Q: The target is an archaeal protein with a ribosomal eL8/eL30/eS12/Gadd45 domain, and the binder is a nanobody, each numbered sequentially along its chain.

Target: MEAKTETVAKIKKLIEDEKIVLGTNVTLKELKKGNLSKVYLSSNVPASVKEDIEHYAKIADVEVVVTQLTNEDFGVICKKSFLISVSGQKK

Starting design: QVQLVESGGGLVQAGASLRLSCAASGSVSNSVYSAFGWYRQAPGKQRELVAAIGAGNGDTNYADSVKGRFTISRDRAKNMVYLQMNSLKPEDTAVYYCNFRSFATGEKVNSWGQGTQVTVSS

Folding the sequences together gives this model.
Amino acid sequence: MEAKTETVAKIKKLIEDEKIVLGTNVTLKELKKGNLSKVYLSSNVPASVKEDIEHYAKIADVEVVVTQLTNEDFGVICKKSFLISVSGQKK
Amino acid sequence: QVQLVESGGGLVQAGASLRLSCAASGSVSNSVYSAFGWYRQAPGKQRELVAAIGAGNGDTNYADSVKGRFTISRDRAKNMVYLQMNSLKPEDTAVYYCNFRSFATGEKVNSWGQGTQVTVSS
């Protein structure tokens, strides 16, 4: 697992650079299209969601990082008031 | 550090209203990377998010079970966060906790209050 401080900084930079997609459905869509270089998962991501992400990430040869951040933490970091379990780094 | 103290809980009848207050003190950040939340925990259940408000942008979010009945608000000058709870149901019975999370600096801040009991009788 990536260290929490480094993960937060990377996500903030991705937000500033507009290089991030937020949410499970959007991330799966972009992953299937080959548009992502990395996927971040919250520590409390549902198991079925994790399995789906890992399946398509393996096909696309995309790294999946399971973070120490809860979906609440991700929401706050992404400047959203809603919960975020999955996010994707754009190529 | 951030300290949070909740108040306003009590025993009420179904259909009644309550207003919870959370007094925040210490190094409260108003960054867009900071938020307040109200959580609740009923006996034998996991703590769940009820409502959240962004400290910098004021954006709000609510659990589906409370939408239209509960309103989160903040008085920034007084460092108060409120939860107006209308049309209370027995299912709303829980200990309610105020939370502050911040990623404004390099390290996470995650502060919790002691909780206030809300009991809704049928």

How does the design sit?

A: These structures and outcomes all come from computation, with nothing measured. The binder's CDR1 and CDR3 lie against target helices bearing Lys4 to Lys12 and Glu72 to Ile77. CDR2 meets the target loop around Ser81, while framework Tyr39 and Leu49 touch target Glu72 and Leu83. The starting design is the initial reference, meaning the best so far, on which each mutant is built.

Q: In CDR2, Asn57 grazes target Lys79, while Asn61 contacts target Ser81 and Phe82 and hydrogen-bonds to the Ser81 backbone. Evaluate tyrosine in place of Asn57 with methionine in place of Asn61: better, worse or equivalent?

A: A far worse binder, by prediction, with no reliable pose. Methionine cannot keep that side-chain hydrogen bond, but either swap could be responsible.

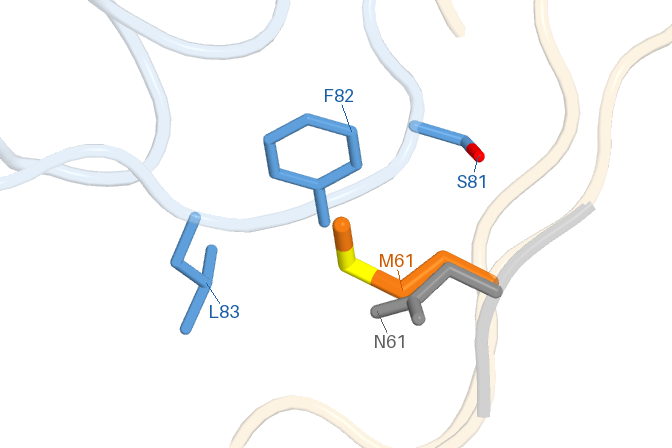
Methionine in place of Asn61, overlaid on the earlier pose, with the old side chain gray, the new orange, and target Ser81, Phe82 and Leu83 blue. Each close-up shows one of several predicted models, with close polar atoms joined by dashes; only those that persist from model to model count as bonds in the text.

Q: Gly54 in CDR2 has no steady contact, and Gly106 in CDR3 brushes target Thr5. With leucine in place of Gly54 and aspartate in place of Gly106, would the binder hold on more firmly?

A: Yes, more firmly in the model, and this becomes the reference. Leu54 lies against target Lys79, Lys80 and Ser81, and Asp106 against target Thr5, though binder Asn61 loses its hydrogen bond. Both swaps add contact surface, which may explain the gain.

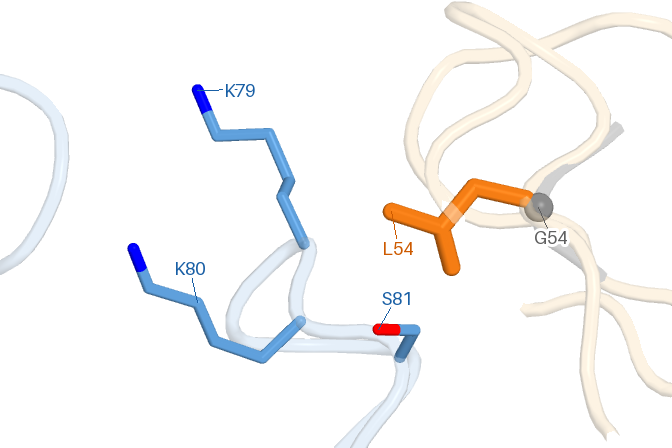
Leucine in place of Gly54, beside target Lys79, Lys80 and Ser81.

Q: Arg101 in CDR3 touches target Val76 and forms salt bridges with target Glu72 and Asp73. Does glutamine in place of Arg101 disrupt association?

A: Yes, predicted association is severely disrupted, and no dependable pose emerges. Neutral glutamine cannot form salt bridges, so this acidic patch probably needs a positive partner.

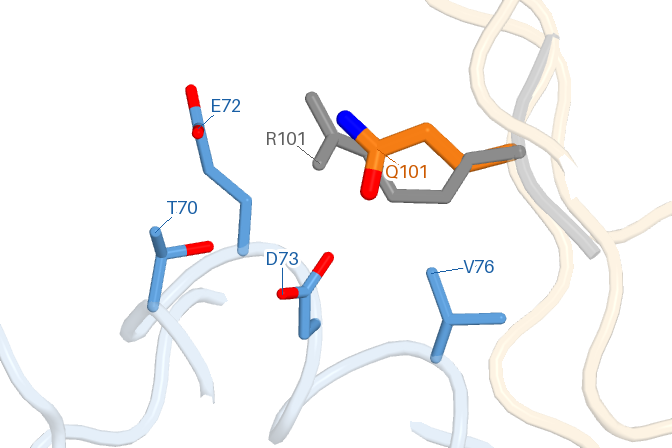
Glutamine in place of Arg101, overlaid on the earlier pose near target Glu72, Asp73 and Val76.

Q: Val32 in CDR1 touches target Lys79. Lys108 in CDR3 pairs with target Asp73 but sits near positive target Lys4. Following glutamate in place of Val32 and arginine in place of Lys108, how does binding compare?

A: It is predicted to be comparable, so the reference stays. Glu32 adds a salt bridge to target Lys79, without evident net benefit. Arg108 keeps both the attraction and the repulsion that lysine had.

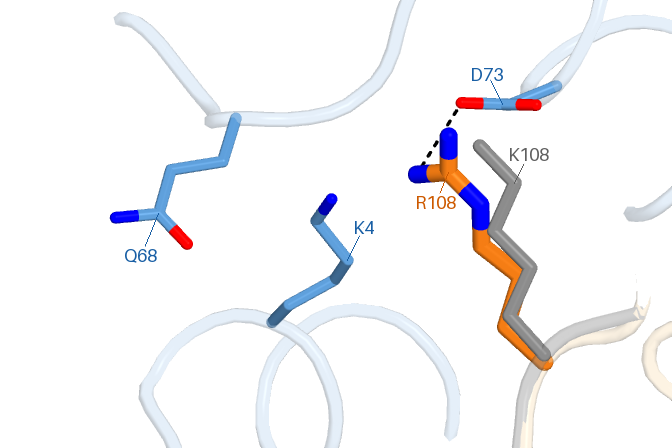
Arginine in place of Lys108, near target Lys4 and Asp73.

Q: Phe103 in CDR3 nestles against target Val8, Asp73, Val76 and Ile77, and its backbone hydrogen-bonds to target Lys12. Evaluate threonine in place of Phe103.

A: A far worse predicted binder, with an uncertain pose. Small, polar threonine probably cannot fill the largely hydrophobic site between the helices.

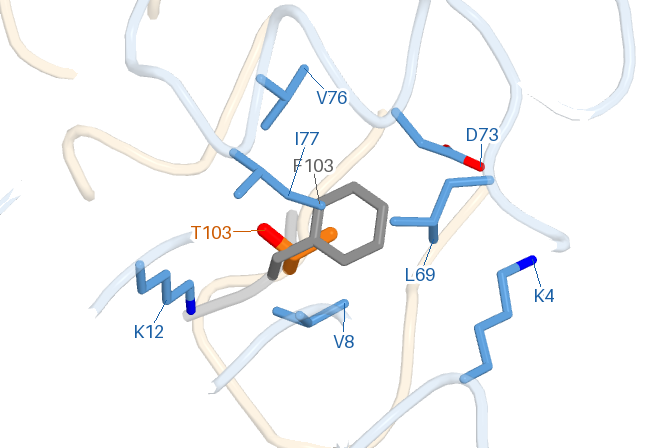
Threonine in place of Phe103, among target Val8, Asp73, Val76 and Ile77.

Q: Tyr33 in CDR1 rests on target Lys12, Ile77 and Lys79. Would valine in place of Tyr33 give a firmer hold?

A: No, a much weaker one is predicted, without a reliable pose. The ring may supply a broad surface for the isoleucine and the lysines' carbon chains that valine cannot match.

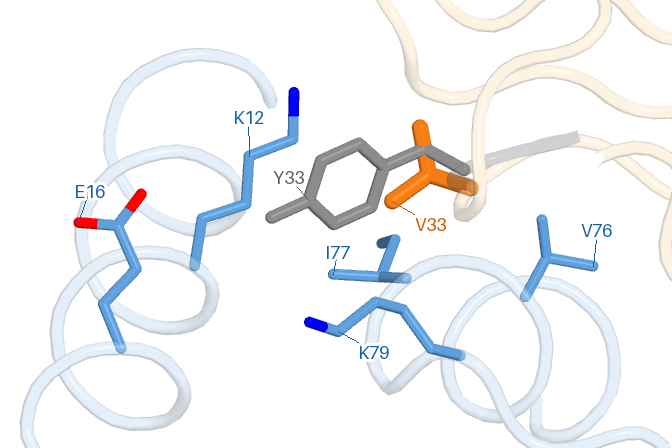
Valine in place of Tyr33, overlaid on the earlier pose near target Lys12, Ile77 and Lys79.

Q: Does aspartate in place of Phe103, the ring beside target Val8, Val76 and Ile77, disrupt association?

A: Yes, severely in the model, which finds no convincing pose. A negative charge among hydrophobic residues and beside target Asp73 is likely costly.

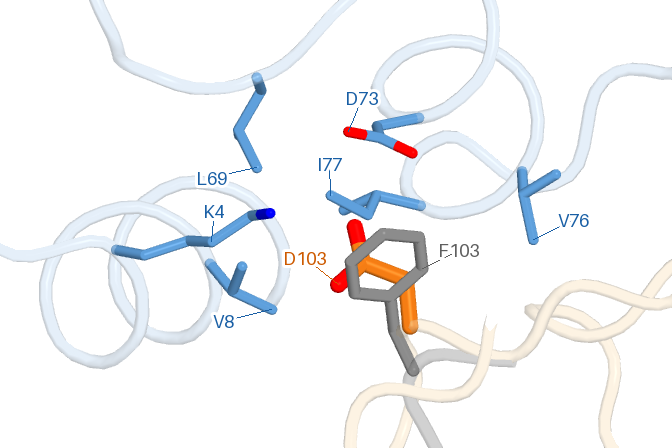
Aspartate in place of Phe103, overlaid on the earlier pose among target Val8, Asp73, Val76 and Ile77.

Q: Tyr33 spans target Lys12, Ile77 and Lys79, while Asp59 in CDR2 skims target Ser81. How does leucine in place of Tyr33, with serine in place of Asp59, compare?

A: It is predicted to bind worse than the reference. Leu33 keeps target Ile77 and Lys79 but misses Lys12, Ser59 still only skims, and binder Asp106 leaves target Thr5. Leucine's shorter reach may matter, though the swaps cannot be separated.

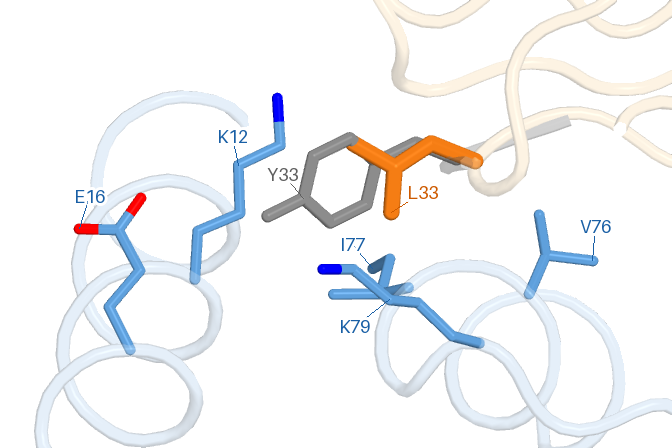
Leucine in place of Tyr33, near target Lys12, Ile77 and Lys79.

Q: Evaluate glutamate in place of Lys108, which pairs with target Asp73 and lies close to target Lys4.

A: A better binder by prediction, and the new reference. Glu108 forms a salt bridge with target Lys4, while now facing a like charge in target Asp73. This suggests that suiting Lys4 matters more at this position.

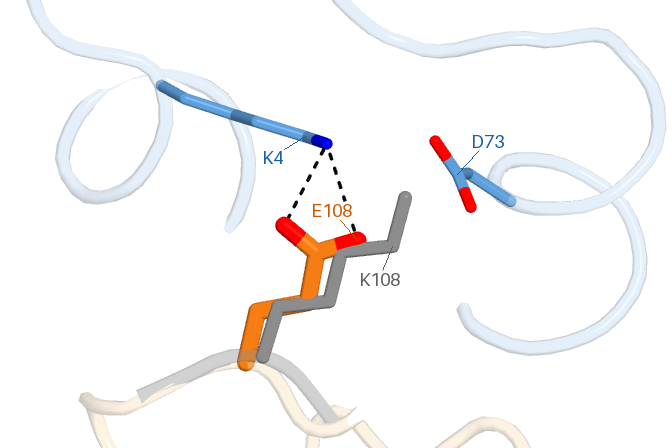
Glutamate in place of Lys108, near target Lys4 and Asp73.

Q: Leu54 lines the target's Lys79 to Ser81 stretch, and Phe103 sits between its helices. Would aspartate in place of Leu54, with glutamine in place of Phe103, hold more firmly?

A: No, far less firmly in the model, with no trustworthy pose. Losing the ring could be enough, judging by the earlier swaps there, so Asp54's own effect is unknown.

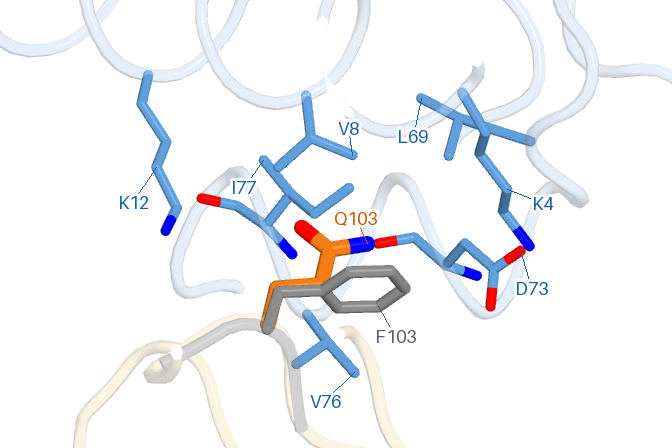
Glutamine in place of Phe103, overlaid on the earlier pose among target Val8, Asp73, Val76 and Ile77.

Q: Asn61 touches target Ser81 and Phe82. Does aspartate in place of Asn61 disrupt association?

A: Yes, predicted association weakens. Asp61 keeps both contacts and makes a backbone hydrogen bond with target Ser81, so the contacts don't explain the loss.

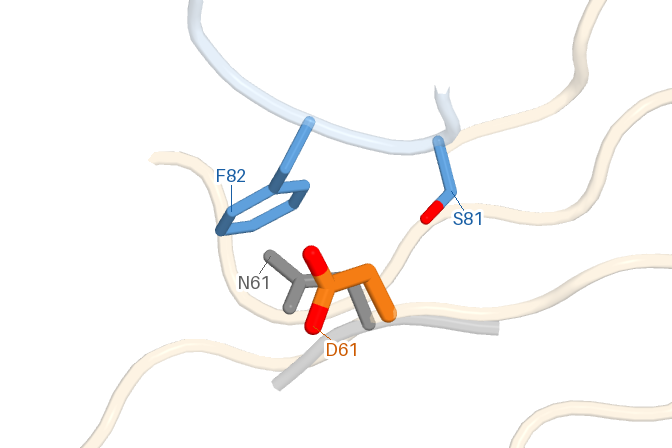
Aspartate in place of Asn61, beside target Ser81 and Phe82.

Q: Tyr33 and Phe103 both contact target Lys12 and Ile77. Following tryptophan in place of Tyr33 and aspartate in place of Phe103, how does the binder compare?

A: It is predicted to bind far worse, with no settled pose. Asp103 alone is similarly damaging, so this says little about tryptophan.

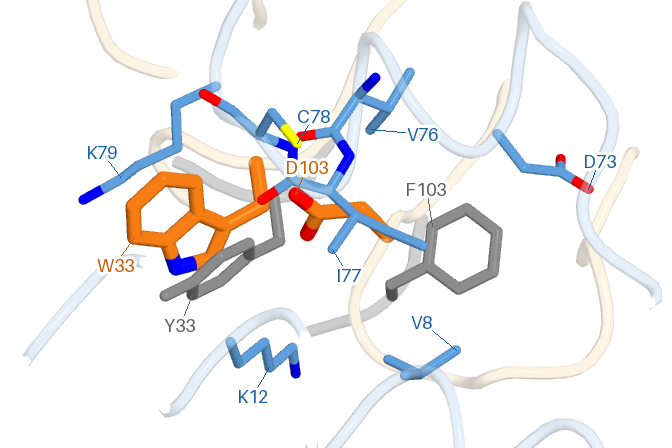
Tryptophan in place of Tyr33 and aspartate in place of Phe103, overlaid on the earlier pose near target Val8, Lys12, Ile77 and Lys79.

Q: Evaluate alanine in place of Tyr33, which covers target Lys12, Ile77 and Lys79.

A: A worse predicted binder. Ala33 only grazes target Val76 and Lys79, again suggesting that the ring's surface matters. Size alone doesn't explain why valine suffers more.

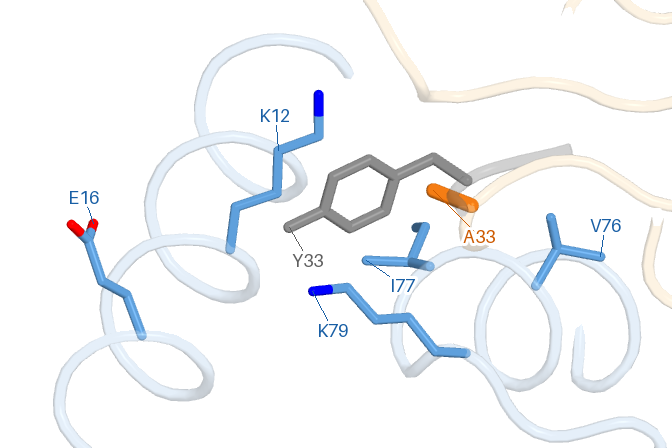
Alanine in place of Tyr33, near target Lys12, Val76, Ile77 and Lys79.

Q: Would methionine in place of Asn61 alone, next to target Ser81 and Phe82, give a firmer hold?

A: No, a weaker one is expected. Met61 keeps target Ser81 but trades Phe82 for Leu83, and binder Arg101 loses its packing against target Glu72. With aspartate also worse, the site may prefer a compact, neutral amide.

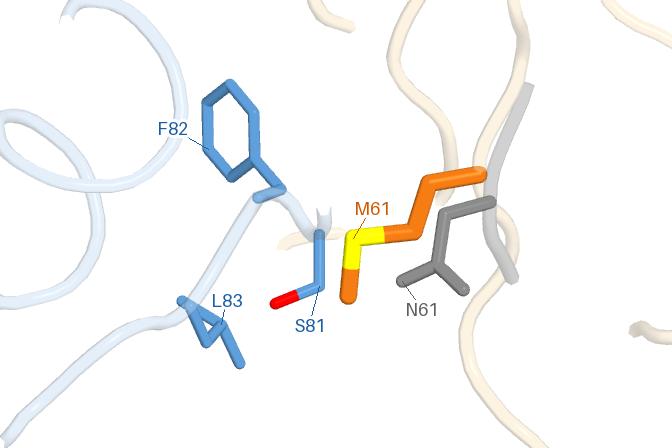
Methionine in place of Asn61, beside target Ser81, Phe82 and Leu83.

Q: Ala52 in CDR2 hardly reaches target Ser81. Does valine in place of Ala52 disrupt association?

A: No, predicted association is promoted, and this mutant becomes the reference. Val52 fits against target Ser81, and binder Asn61 regains its hydrogen bond to that residue's backbone. The extra bulk plausibly fills a small gap.

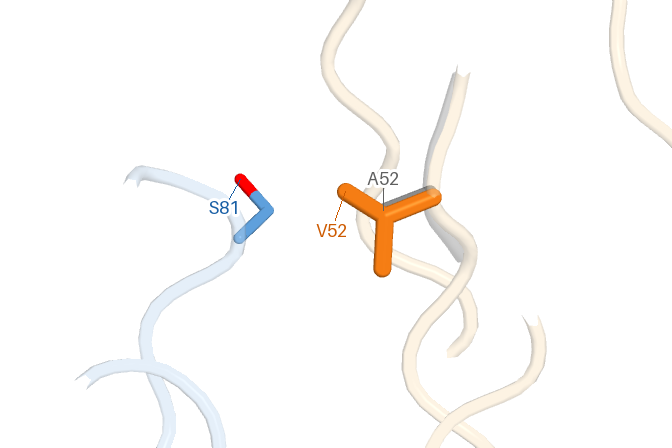
Valine in place of Ala52, beside target Ser81.

Q: Glu108 touches and pairs with target Lys4 but lies near negative target Asp73, while Val109 in CDR3 has no steady contact. How does valine in place of Glu108, with tyrosine in place of Val109, compare?

A: It is predicted to bind better and becomes the reference. Val108 leans on target Lys4, and Tyr109 has no steady contact either. Binder Asp106 gains contacts with target Val8 and Ala9, and binder Leu54 with target Lys79. A neutral side chain at 108 avoids repelling either Lys4 or Asp73, which may help, but neither swap is isolated.

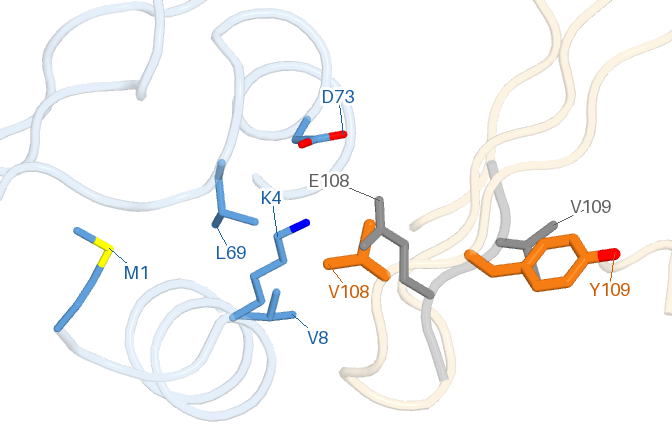
Valine in place of Glu108 and tyrosine in place of Val109, with target Lys4, Val8 and Asp73.

Q: Which design is best overall?

A: That last mutant, carrying Val52, Leu54, Asp106, Val108 and Tyr109. It is predicted to bind far better than the start, with a confidently modelled interface in which Asp106 also forms a salt bridge with target Lys12.

Final design: QVQLVESGGGLVQAGASLRLSCAASGSVSNSVYSAFGWYRQAPGKQRELVAVILAGNGDTNYADSVKGRFTISRDRAKNMVYLQMNSLKPEDTAVYYCNFRSFATDEVYNSWGQGTQVTVSS

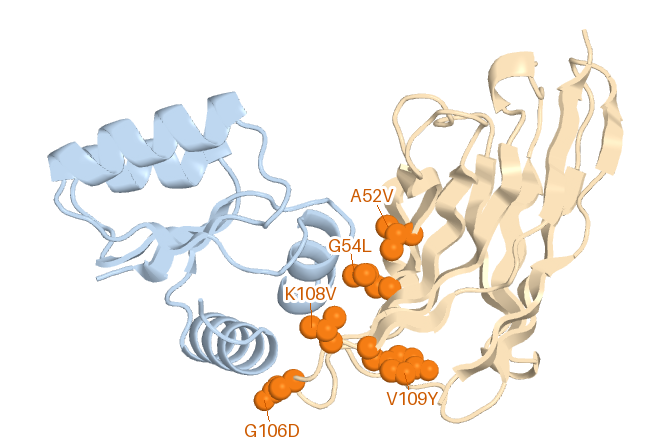
The final complex, with the target pale blue, the binder pale orange and side chains that differ from the start as orange spheres.

Q: What does this target want from a binder?

A: The predictions favor three anchors on the binder: Phe103 in the hydrophobic site formed by target Val8, Val76 and Ile77, Tyr33 across target Lys12, Ile77 and Lys79, and positive Arg101 against target Glu72 and Asp73. Around target Ser81 they favor Asn61 and the modest bulk of Val52. Leu54 and Asp106 are favored as a pair, as are Val108 and Tyr109. They disfavor small or polar residues at 103, aliphatic ones at 33, neutral glutamine at 101, aspartate or methionine at 61, and a positive charge at 108 beside target Lys4.